The target is ADP-ribose pyrophosphatase from Agathobacter, or possibly one domain of it.

Target sequence: METLFTLDKKDYSPDMPIQERHAVRGIIERDGKFIMQQSKEGDFKIPGGGIEPGETHVQALAREVREEVGLLVIPESVRPIGEIVEKRRDIFDPTRTYIAHSYFYACDVGEQSVEPQMTESELRLGYHPVWEDLEQIIETNDRFLNQDWQKRDHLFMRWMRDRREKRIELKAE

Starting minibinder sequence: QRTIRVRDPAFILRQFKGKSIEELRRLAGDDELYELASEYFYLQSNGVDLDDLAAAAAASGSDEVEVVIQ

The two are predicted to dock like this:
């Protein structure tokens, strides 16, 4: 999978032992809108999360999408887009480097929905599933860049918009 | 001297107090929990007693508490 961006805090030494995290994130478009988690504050989060032991990326993506937005991924529709790599000093063990991989996948979902299975953290934040257009997601989230993950998701969504605009420009000639 | 606002100190304690590093890493796989874990360690490194903040929040009926850091 192509690395789209590396977000490197450079607060670690190159010879430190590495702690890695692997997460999958779903880009799901239907009728010109994308499925997102919206908090009670109003910002949007791309559905996704960590890969559990023994899961393939497709299995992890299907599980996270079902849990967070109640939609059922069509496994054969899953296609790679790219990854964002985050590097920083580990907050739990300052002798280690933390490297987080976010793997972004395009996929389709079935028509049927189920009840999301949200965590206490997600319920506390008031997350709910929302289909929203890309410009509105970007415009809204531009006001919510307080956390590293918000900046990561925002960077991906702006990159995706620019790529779609380039495709339109080439087609129009 | 700085004044910071701590939201829901009882929730922070439930997530992180008394957990091993391995348990904390699993929790920090969730982006939102990673940010809260960073806040937890920041407050502890500044000598803030989160049990006291949770008690203060409960007494006031608010989920936010202000704390002064030296």
């Amino acid at each position: 999978m192509e690395t789209l961006f590396t977000l490197d805090k450079k607060d670690y030494s190159p010879d430190m032992p590495i702690q890695e995290r692997h997460a999958v994130r779903g880009i799901i478009e239907r009728d010109g809108k994308f499925i997102m988690q919206q908090s009670k504050e109003g910002d949007f989060k791309i559905p996704g999360g960590g890969i559990e032991p023994g899961e393939t990326h497709v299995q992890a993506l299907a599980r996270e999408v079902r849990e967070e937005v109640g939609l059922l991924v069509i496994p054969e529709s899953v296609r790679p887009i790219g990854e964002i790599v985050e590097k920083r000093r580990d907050i739990f063990d300052p002798t280690r480097t933390y490297i987080a991989h976010s793997y972004f996948y395009a996929c389709d979902v079935g028509e049927q929905s189920v009840e999301p299975q949200m965590t206490e953290s997600e319920l506390r934040l008031g997350y709910h599933p929302v289909w929203e257009d890309l410009e509105q997601i970007i415009e809204t989230n531009d006001r919510f860049l307080n956390q590293d993950w918000q900046k990561r998701d925002h960077l991906f969504m702006r990159w995706m918009r620019d790529r779609r605009e380039k495709r339109i420009e080439l087609k129009a000639e | 001297q700085r004044t910071i606002r701590v939201r829901d100190p009882a929730f922070i304690l439930r997530q992180f107090k008394g957990k091993s590093i391995e348990e904390l890493r699993r929790l920090a796989g969730d982006d939102e929990l990673y940010e809260l874990a960073s806040e937890y360690f920041y407050l502890q490194s500044n000598g803030v007693d989160l049990d006291d903040l949770a008690a203060a929040a409960a007494a006031s009926g608010s989920d936010e508490v202000e704390v002064v850091i030296q």

Every structure and binding outcome below is a computed prediction, with no experimental measurement behind it.

## Candidate 1

With Ile21Leu + Asp31Ser + Ser38Glu, the binder was predicted to hold the target far less firmly than the starting design, which remained the reference. No reliable pose emerged. The binder's Asp31, in helix 3, had formed salt bridges with the target's Arg25 and Arg152 while resting against Trp149. Serine lacks that charge, making it a plausible culprit, though the mutations were not separated.

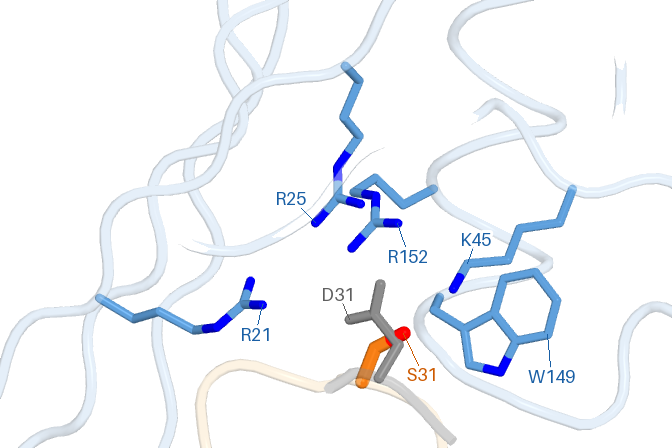
Asp31Ser laid onto the earlier pose, with the old side chain gray, the new one orange, and target Arg21, Arg25, Lys45, Trp149 and Arg152 blue. Throughout, dashed lines are the polar contacts of just the one model drawn; the description keeps to bonds found in a majority of the models.

## Candidate 2

With Arg25Leu + Asp31Glu + Glu35Gly, predicted affinity fell, and the pose was again uncertain. Leucine could not replace the salt bridge from the binder's Arg25 to the target's Asp90. Glu31 kept its charge but was longer, while glycine at 35 tends to destabilize a helix. Any of these could have contributed.

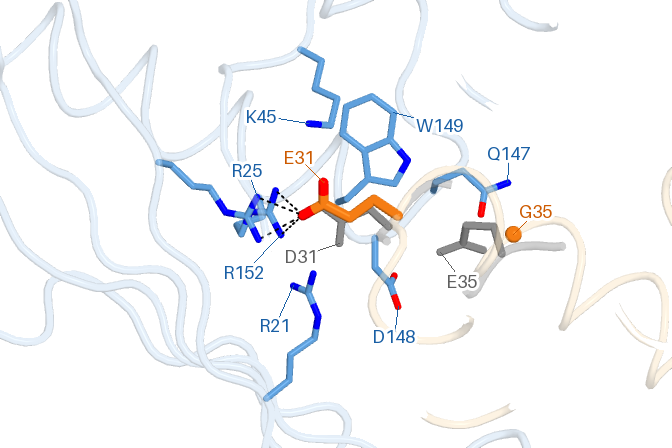
Asp31Glu and Glu35Gly with target Arg21, Arg25, Lys45, Gln147, Asp148, Trp149 and Arg152.

## Candidate 3

When Phe11Tyr + Ile21Asn + Phe41Leu was applied, modelled binding strengthened, and this became the reference. In helix 2, Ile21 had only grazed the target's Phe92, whereas Asn21 lay against it and hydrogen-bonded to its backbone. Leu41 reached both target Ile91 and Phe92, where phenylalanine had met only Phe92. Tyr11 kept target Glu120 and Arg124 but lost Ser121. A better fit around the Phe92 loop was the likeliest explanation, although the binder's Ala28 lost touch with it.

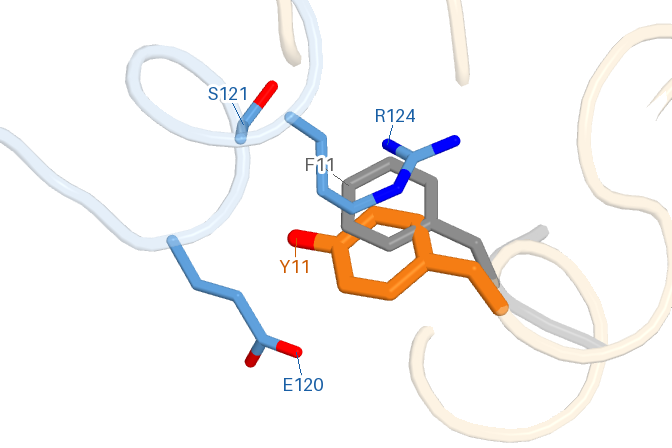
Phe11Tyr with target Glu120, Ser121 and Arg124.

## Candidate 4

Asp8Glu + Asp30Glu + Asp31Tyr gave a far looser predicted binder than the reference, with no dependable pose. The first two mutations lengthened acidic loop residues, of which Asp8 had paired with the target's Arg124. The third put a bulky, neutral ring where a small acid had engaged target Arg25 and Arg152, probably the more disruptive change.

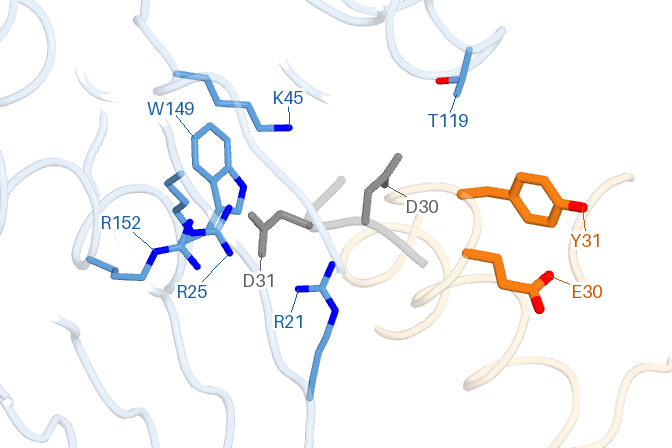
Asp31Tyr and Asp30Glu laid onto the earlier pose, with target Arg21, Arg25, Lys45, Thr119, Trp149 and Arg152.

## Candidate 5

Once Arg7Asp + Leu33Ala + Glu35Ala was made, the binder was expected to grip more tightly, and it became the reference. Arg7 had paired with the target's Glu41 but sat near the positive Lys40; Asp7 instead formed a salt bridge with target Arg124. Ala35 still touched target Gln147 without holding a negative charge beside Asp148. Ala33 gave up target Ser121. Meanwhile, the binder's Asp31 gained a salt bridge to Lys45, and Ala28 returned to Phe92. Better charge matching may have outweighed the lost contacts.

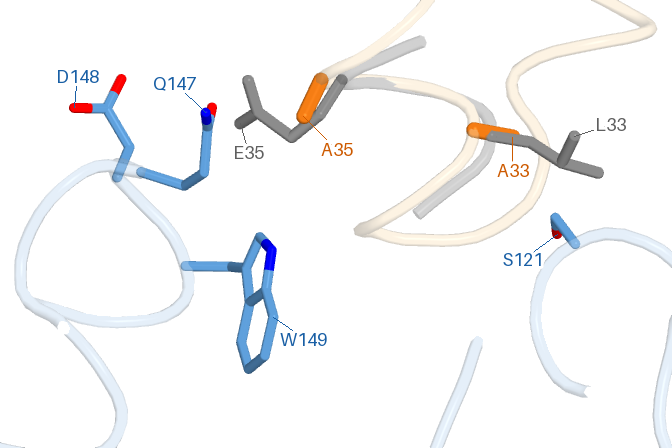
Glu35Ala and Leu33Ala with target Ser121, Gln147, Asp148 and Trp149.

## Candidate 6

Where Tyr11Trp + Glu32Asn + Leu41Gln was made, predicted affinity dropped steeply. Asn32 kept the hydrogen bond to the target's Tyr127 but lost glutamate's salt bridge to Lys45. Polar Gln41 only skimmed the hydrophobic Ile91 and Phe92 that leucine had covered. Trp11 added a hydrogen bond to target Glu120 and contact with Ser121, apparently too little compensation.

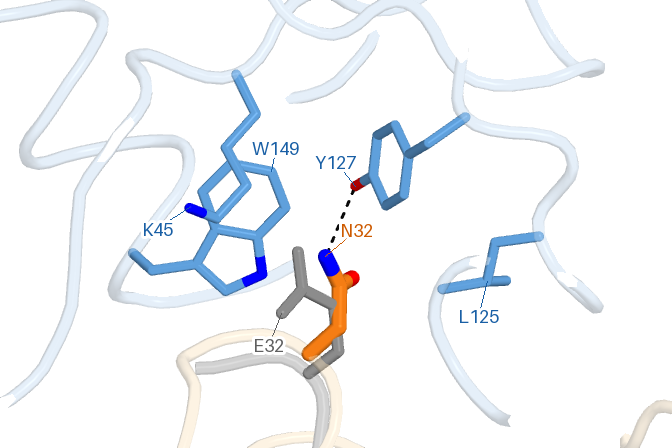
Glu32Asn with target Lys45, Leu125, Tyr127 and Trp149.

## Candidate 7

With Tyr11Trp + Arg25Gln + Leu41Met, the modelled binder held the target much less firmly. The binder's Gln25 still touched target Phe92 but lost Gln19 and the salt bridge to Asp90. Met41 kept leucine's partners, and Trp11 added target Ser121. The missing charge at 25 was the most visible loss, though tryptophan, shared with the previous candidate, could not be excluded.

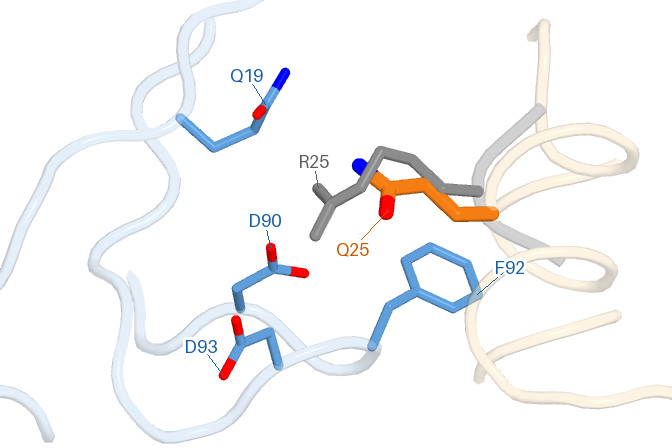
Arg25Gln with target Gln19, Asp90, Phe92 and Asp93.

## Candidate 8

With Ala28Gly + Glu32Arg + Leu41Phe, computed affinity fell sharply. Gly28 lost contact with the target's Phe92, while Phe41 retained both Ile91 and Phe92. Arg32 found salt bridges with target Glu68 and Glu122, but lost the Tyr127 hydrogen bond and placed a positive charge beside Lys45, glutamate's former partner. New salt bridges were thus no guarantee of a better design.

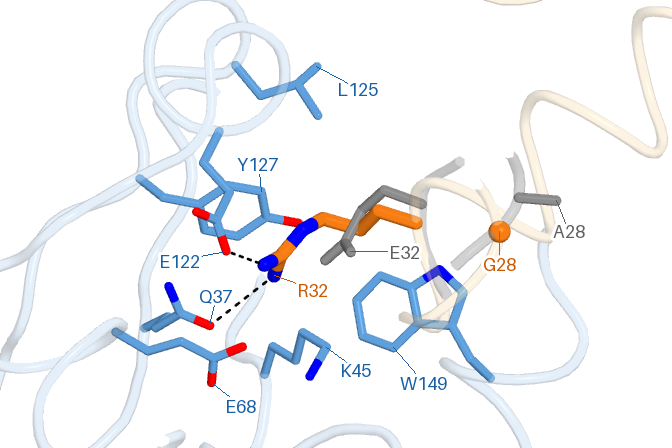
Glu32Arg and Ala28Gly with target Gln37, Lys45, Glu68, Glu122, Leu125, Tyr127 and Trp149.

## Candidate 9

When Ala35Val + Ser38Thr + Leu41Tyr was applied, predicted binding weakened greatly. Tyr41 kept the target's Phe92 but lost Ile91, while Val35 and Thr38 made the same contacts as their predecessors. Valine and threonine both branch close to the backbone and are relatively poor helix formers, so they may have destabilized helix 3 in a way the contacts did not reveal.

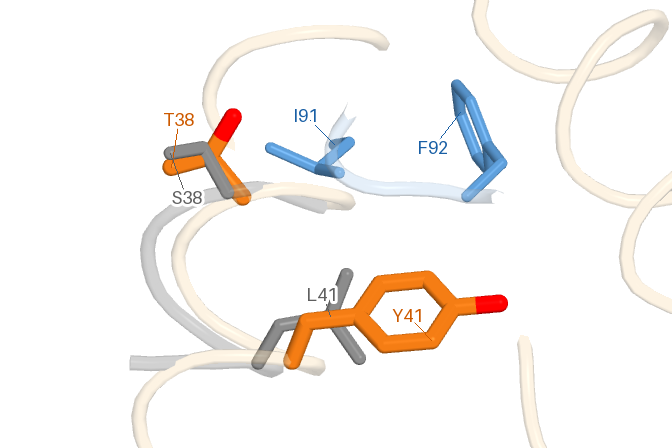
Leu41Tyr and Ser38Thr with target Ile91 and Phe92.

## Candidate 10

Asn21Tyr + Asp31Gln produced a much looser predicted binder. The binder's Tyr21 stayed against target Phe92 but lost the hydrogen bond to its backbone. Gln31 still hydrogen-bonded to target Arg25 and Arg152, but its neutral amide could not form salt bridges with them or with Lys45. Both residues kept their neighbours, suggesting that the kind of interaction mattered more than proximity.

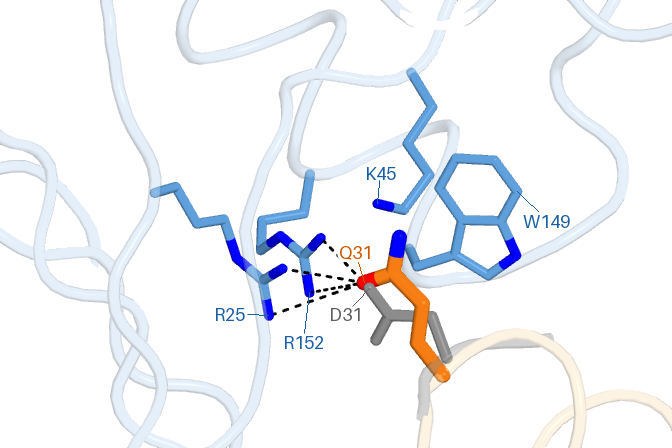
Asp31Gln with target Arg25, Lys45, Trp149 and Arg152.

## Candidate 11

Once Asn21Phe + Arg25Tyr + Asp31Met was made, the binder was expected to grip far more loosely, and its placement was unreliable. The new side chains could not reproduce Asn21's hydrogen bond, the binder Arg25's pairing with target Asp90, or Asp31's salt bridges. Added hydrophobic surface appeared a poor substitute for these polar anchors.

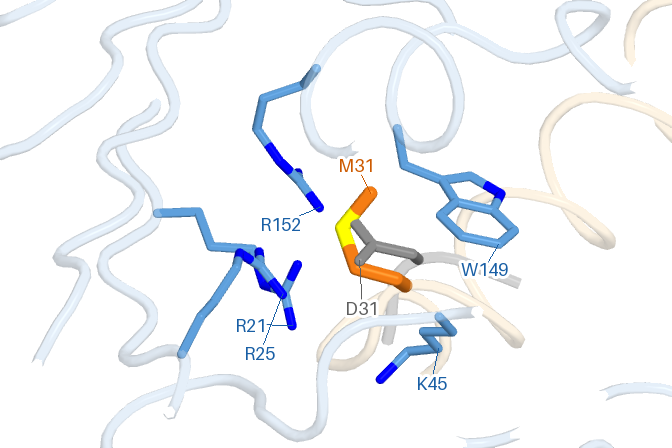
Asp31Met with target Arg21, Arg25, Lys45, Trp149 and Arg152.

## Candidate 12

Where Gln15Tyr + Asp30Glu + Leu41Trp was made, modelled affinity declined steeply. Tyr15 lost a faint contact with the target's Glu120, and Glu30 merely brushed target Arg21, Thr119 and Ser121. Trp41 touched target Ile91 but no longer Phe92, and the binder's Asn21 also stopped lying against Phe92. The large ring may have disturbed the fit around that loop.

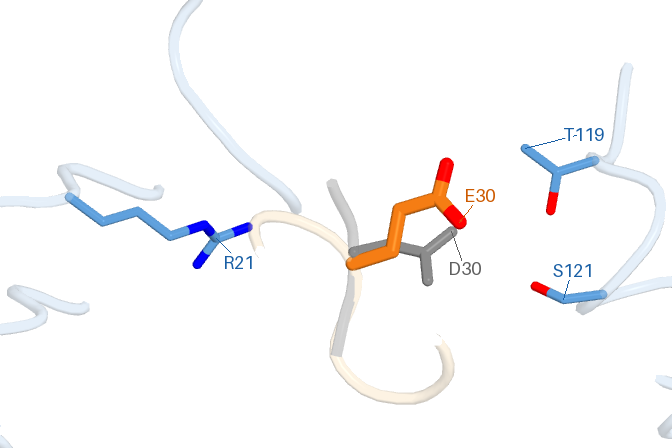
Asp30Glu with target Arg21, Thr119 and Ser121.

## Candidate 13

With Gly29Val + Ser38Glu, the binder was predicted to hold the target more firmly, and it became the reference. Ser38 had scarcely reached the target's Ile91; Glu38 lay against it and formed a salt bridge with Arg88, which the binder's Tyr34 released. That pairing plausibly outweighed the nearby negative charge of target Asp148. Val29 kept the backbone hydrogen bond to target Arg21. Glu38 had also appeared in candidate 1, a reminder that a mutation cannot be judged apart from its companions.

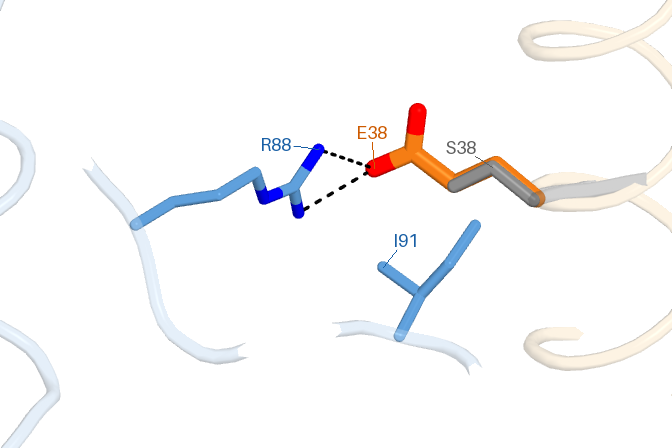
Ser38Glu with target Arg88 and Ile91.

## Candidate 14

With Asp7Glu + Ala28His + Ala35Pro, predicted affinity fell a long way. Glu7 lost aspartate's salt bridge and backbone hydrogen bond to the target's Arg124, although the binder's Asp8 picked up a bridge there. His28 left target Phe92, and the adjacent Val29 and Asp30 lost hydrogen bonds to target Arg21 and Thr119. Pro35 still touched target Gln147, but proline lacks a backbone NH and may have distorted helix 3.

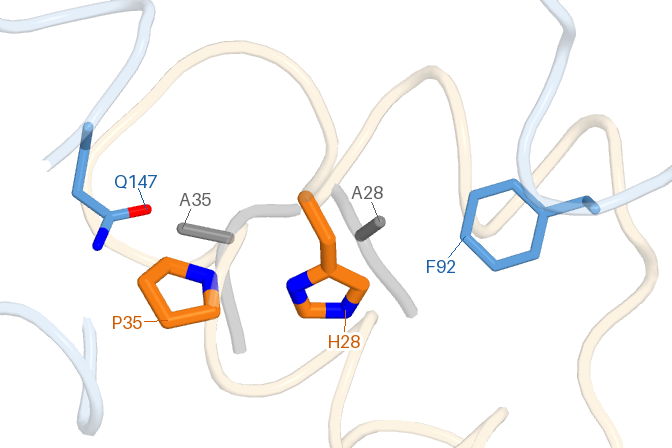
Ala28His and Ala35Pro with target Phe92 and Gln147.

## Candidate 15

When Arg14Lys + Leu24Ile + Gln44Lys was applied, modelled binding stayed about the same, and the reference was retained. Ile24 rested against the target's Phe92 as leucine had, although the binder's Ala28 lost that contact. Lys14 only grazed target Glu120, and position 44 remained off the interface, so little change was unsurprising.

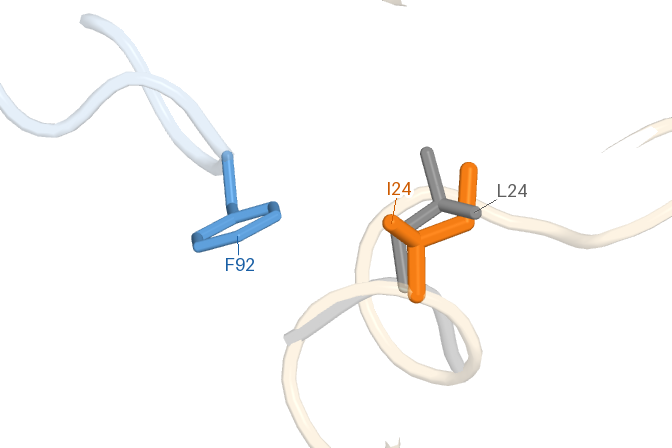
Leu24Ile with target Phe92.

## Candidate 16

Arg14Ser + Ala28Ile + Tyr34Phe yielded a far looser predicted binder. Without its hydroxyl, the binder's Phe34 kept target Ile91 and Tyr98 but lost Phe92. Ile28 still touched Phe92, and position 14 had no lasting contact before or after. Crowding at 28 or a shifted ring at 34 was possible, but the contacts did not fully explain so large a drop.

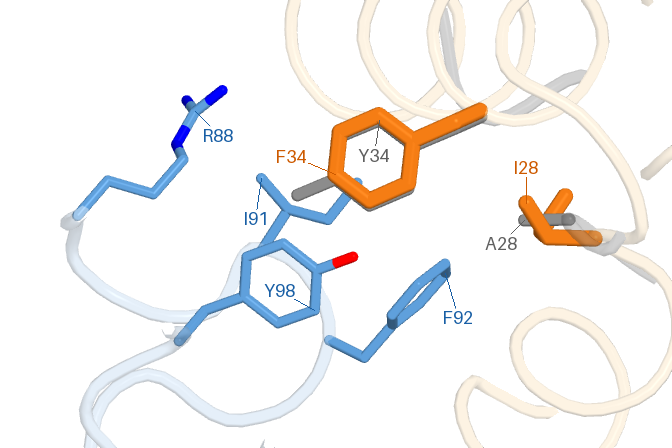
Tyr34Phe and Ala28Ile with target Arg88, Ile91, Phe92 and Tyr98.

## Candidate 17

Once Val29Glu + Leu41Trp was made, the binder was expected to grip much more loosely. Glu29 preserved the backbone hydrogen bond to the target's Arg21, while target Lys45 switched its salt bridge from the binder's Asp31 to Glu32. Trp41 lost Phe92, as in candidate 12, and now hardly reached Ile91. The repetition suggested that tryptophan fitted poorly here.

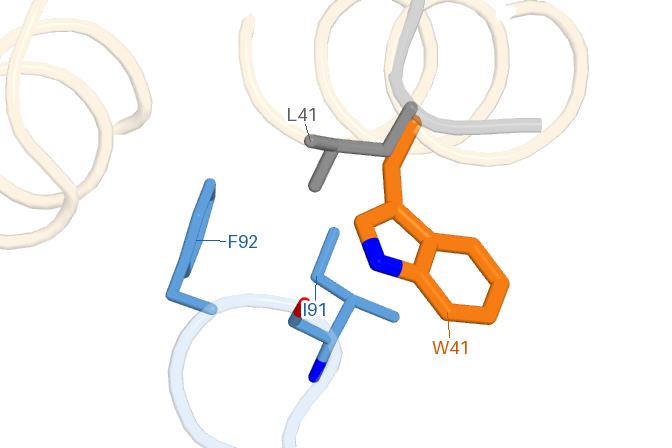
Leu41Trp with target Ile91 and Phe92.

## Candidate 18

Where Leu24Ile + Asp51Ala was made, predicted affinity was roughly preserved, and the reference stood. Ile24 again maintained contact with the target's Phe92, and position 51, in helix 4, stayed clear of the target. The binder's Asp8 gained a salt bridge to Arg124 without evident benefit.

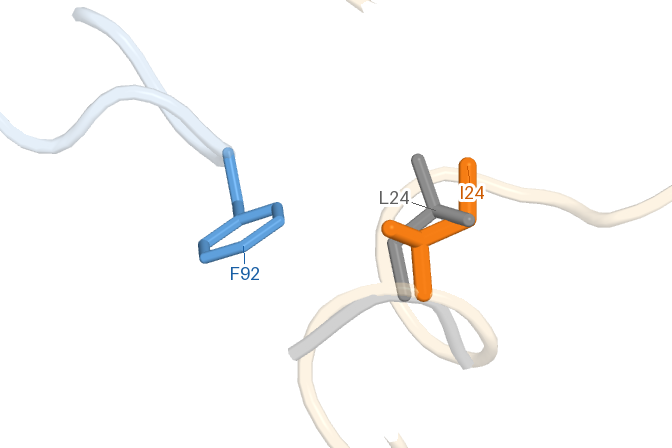
Leu24Ile with target Phe92.

## What the target wants from a binder

Candidate 13 was the best design, with a confidently modelled interface and far stronger predicted binding than the start. It carried Arg7Asp + Phe11Tyr + Ile21Asn + Gly29Val + Leu33Ala + Glu35Ala + Ser38Glu + Phe41Leu.

Final sequence: QRTIRVDDPAYILRQFKGKSNEELRRLAVDDEAYALAEEYLYLQSNGVDLDDLAAAAAASGSDEVEVVIQ

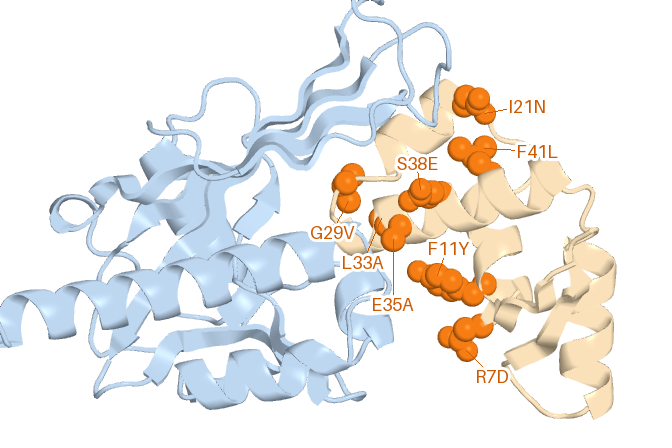
The final complex, with the target pale blue, the binder pale orange, and side chains that differ from the start as orange spheres.

No mutation was tested alone, so these preferences are inferences. The predictions favored a close fit around the target's Ile91 and Phe92, supplied by the binder's Leu41, Tyr34, small alanines at 28 and 37, and either leucine or isoleucine at 24. At the edge of that patch, they favored Asn21 bonding to the Phe92 backbone and the binder's Arg25 pairing with target Asp90.

They also favored acids facing the target's basic residues. Asp31 engaged target Arg25, Lys45 and Arg152, and every candidate that replaced it fared worse, even with glutamate. Glu32 lay against target Lys45 and hydrogen-bonded to Tyr127, Glu38 paired with Arg88, and Asp7 paired with Arg124, against which Tyr11 also rested. Beside the target's Asp148, a small, neutral Ala35 was preferred.

The predictions disfavored removing the charge at binder positions 25, 31 or 32, placing aromatic rings at 21, enlarging Ala28, using tryptophan at 11, and putting bulky or polar side chains at 41. Glycine, proline and valine at 35, all poor helix formers, likewise appeared only in designs predicted to bind more weakly.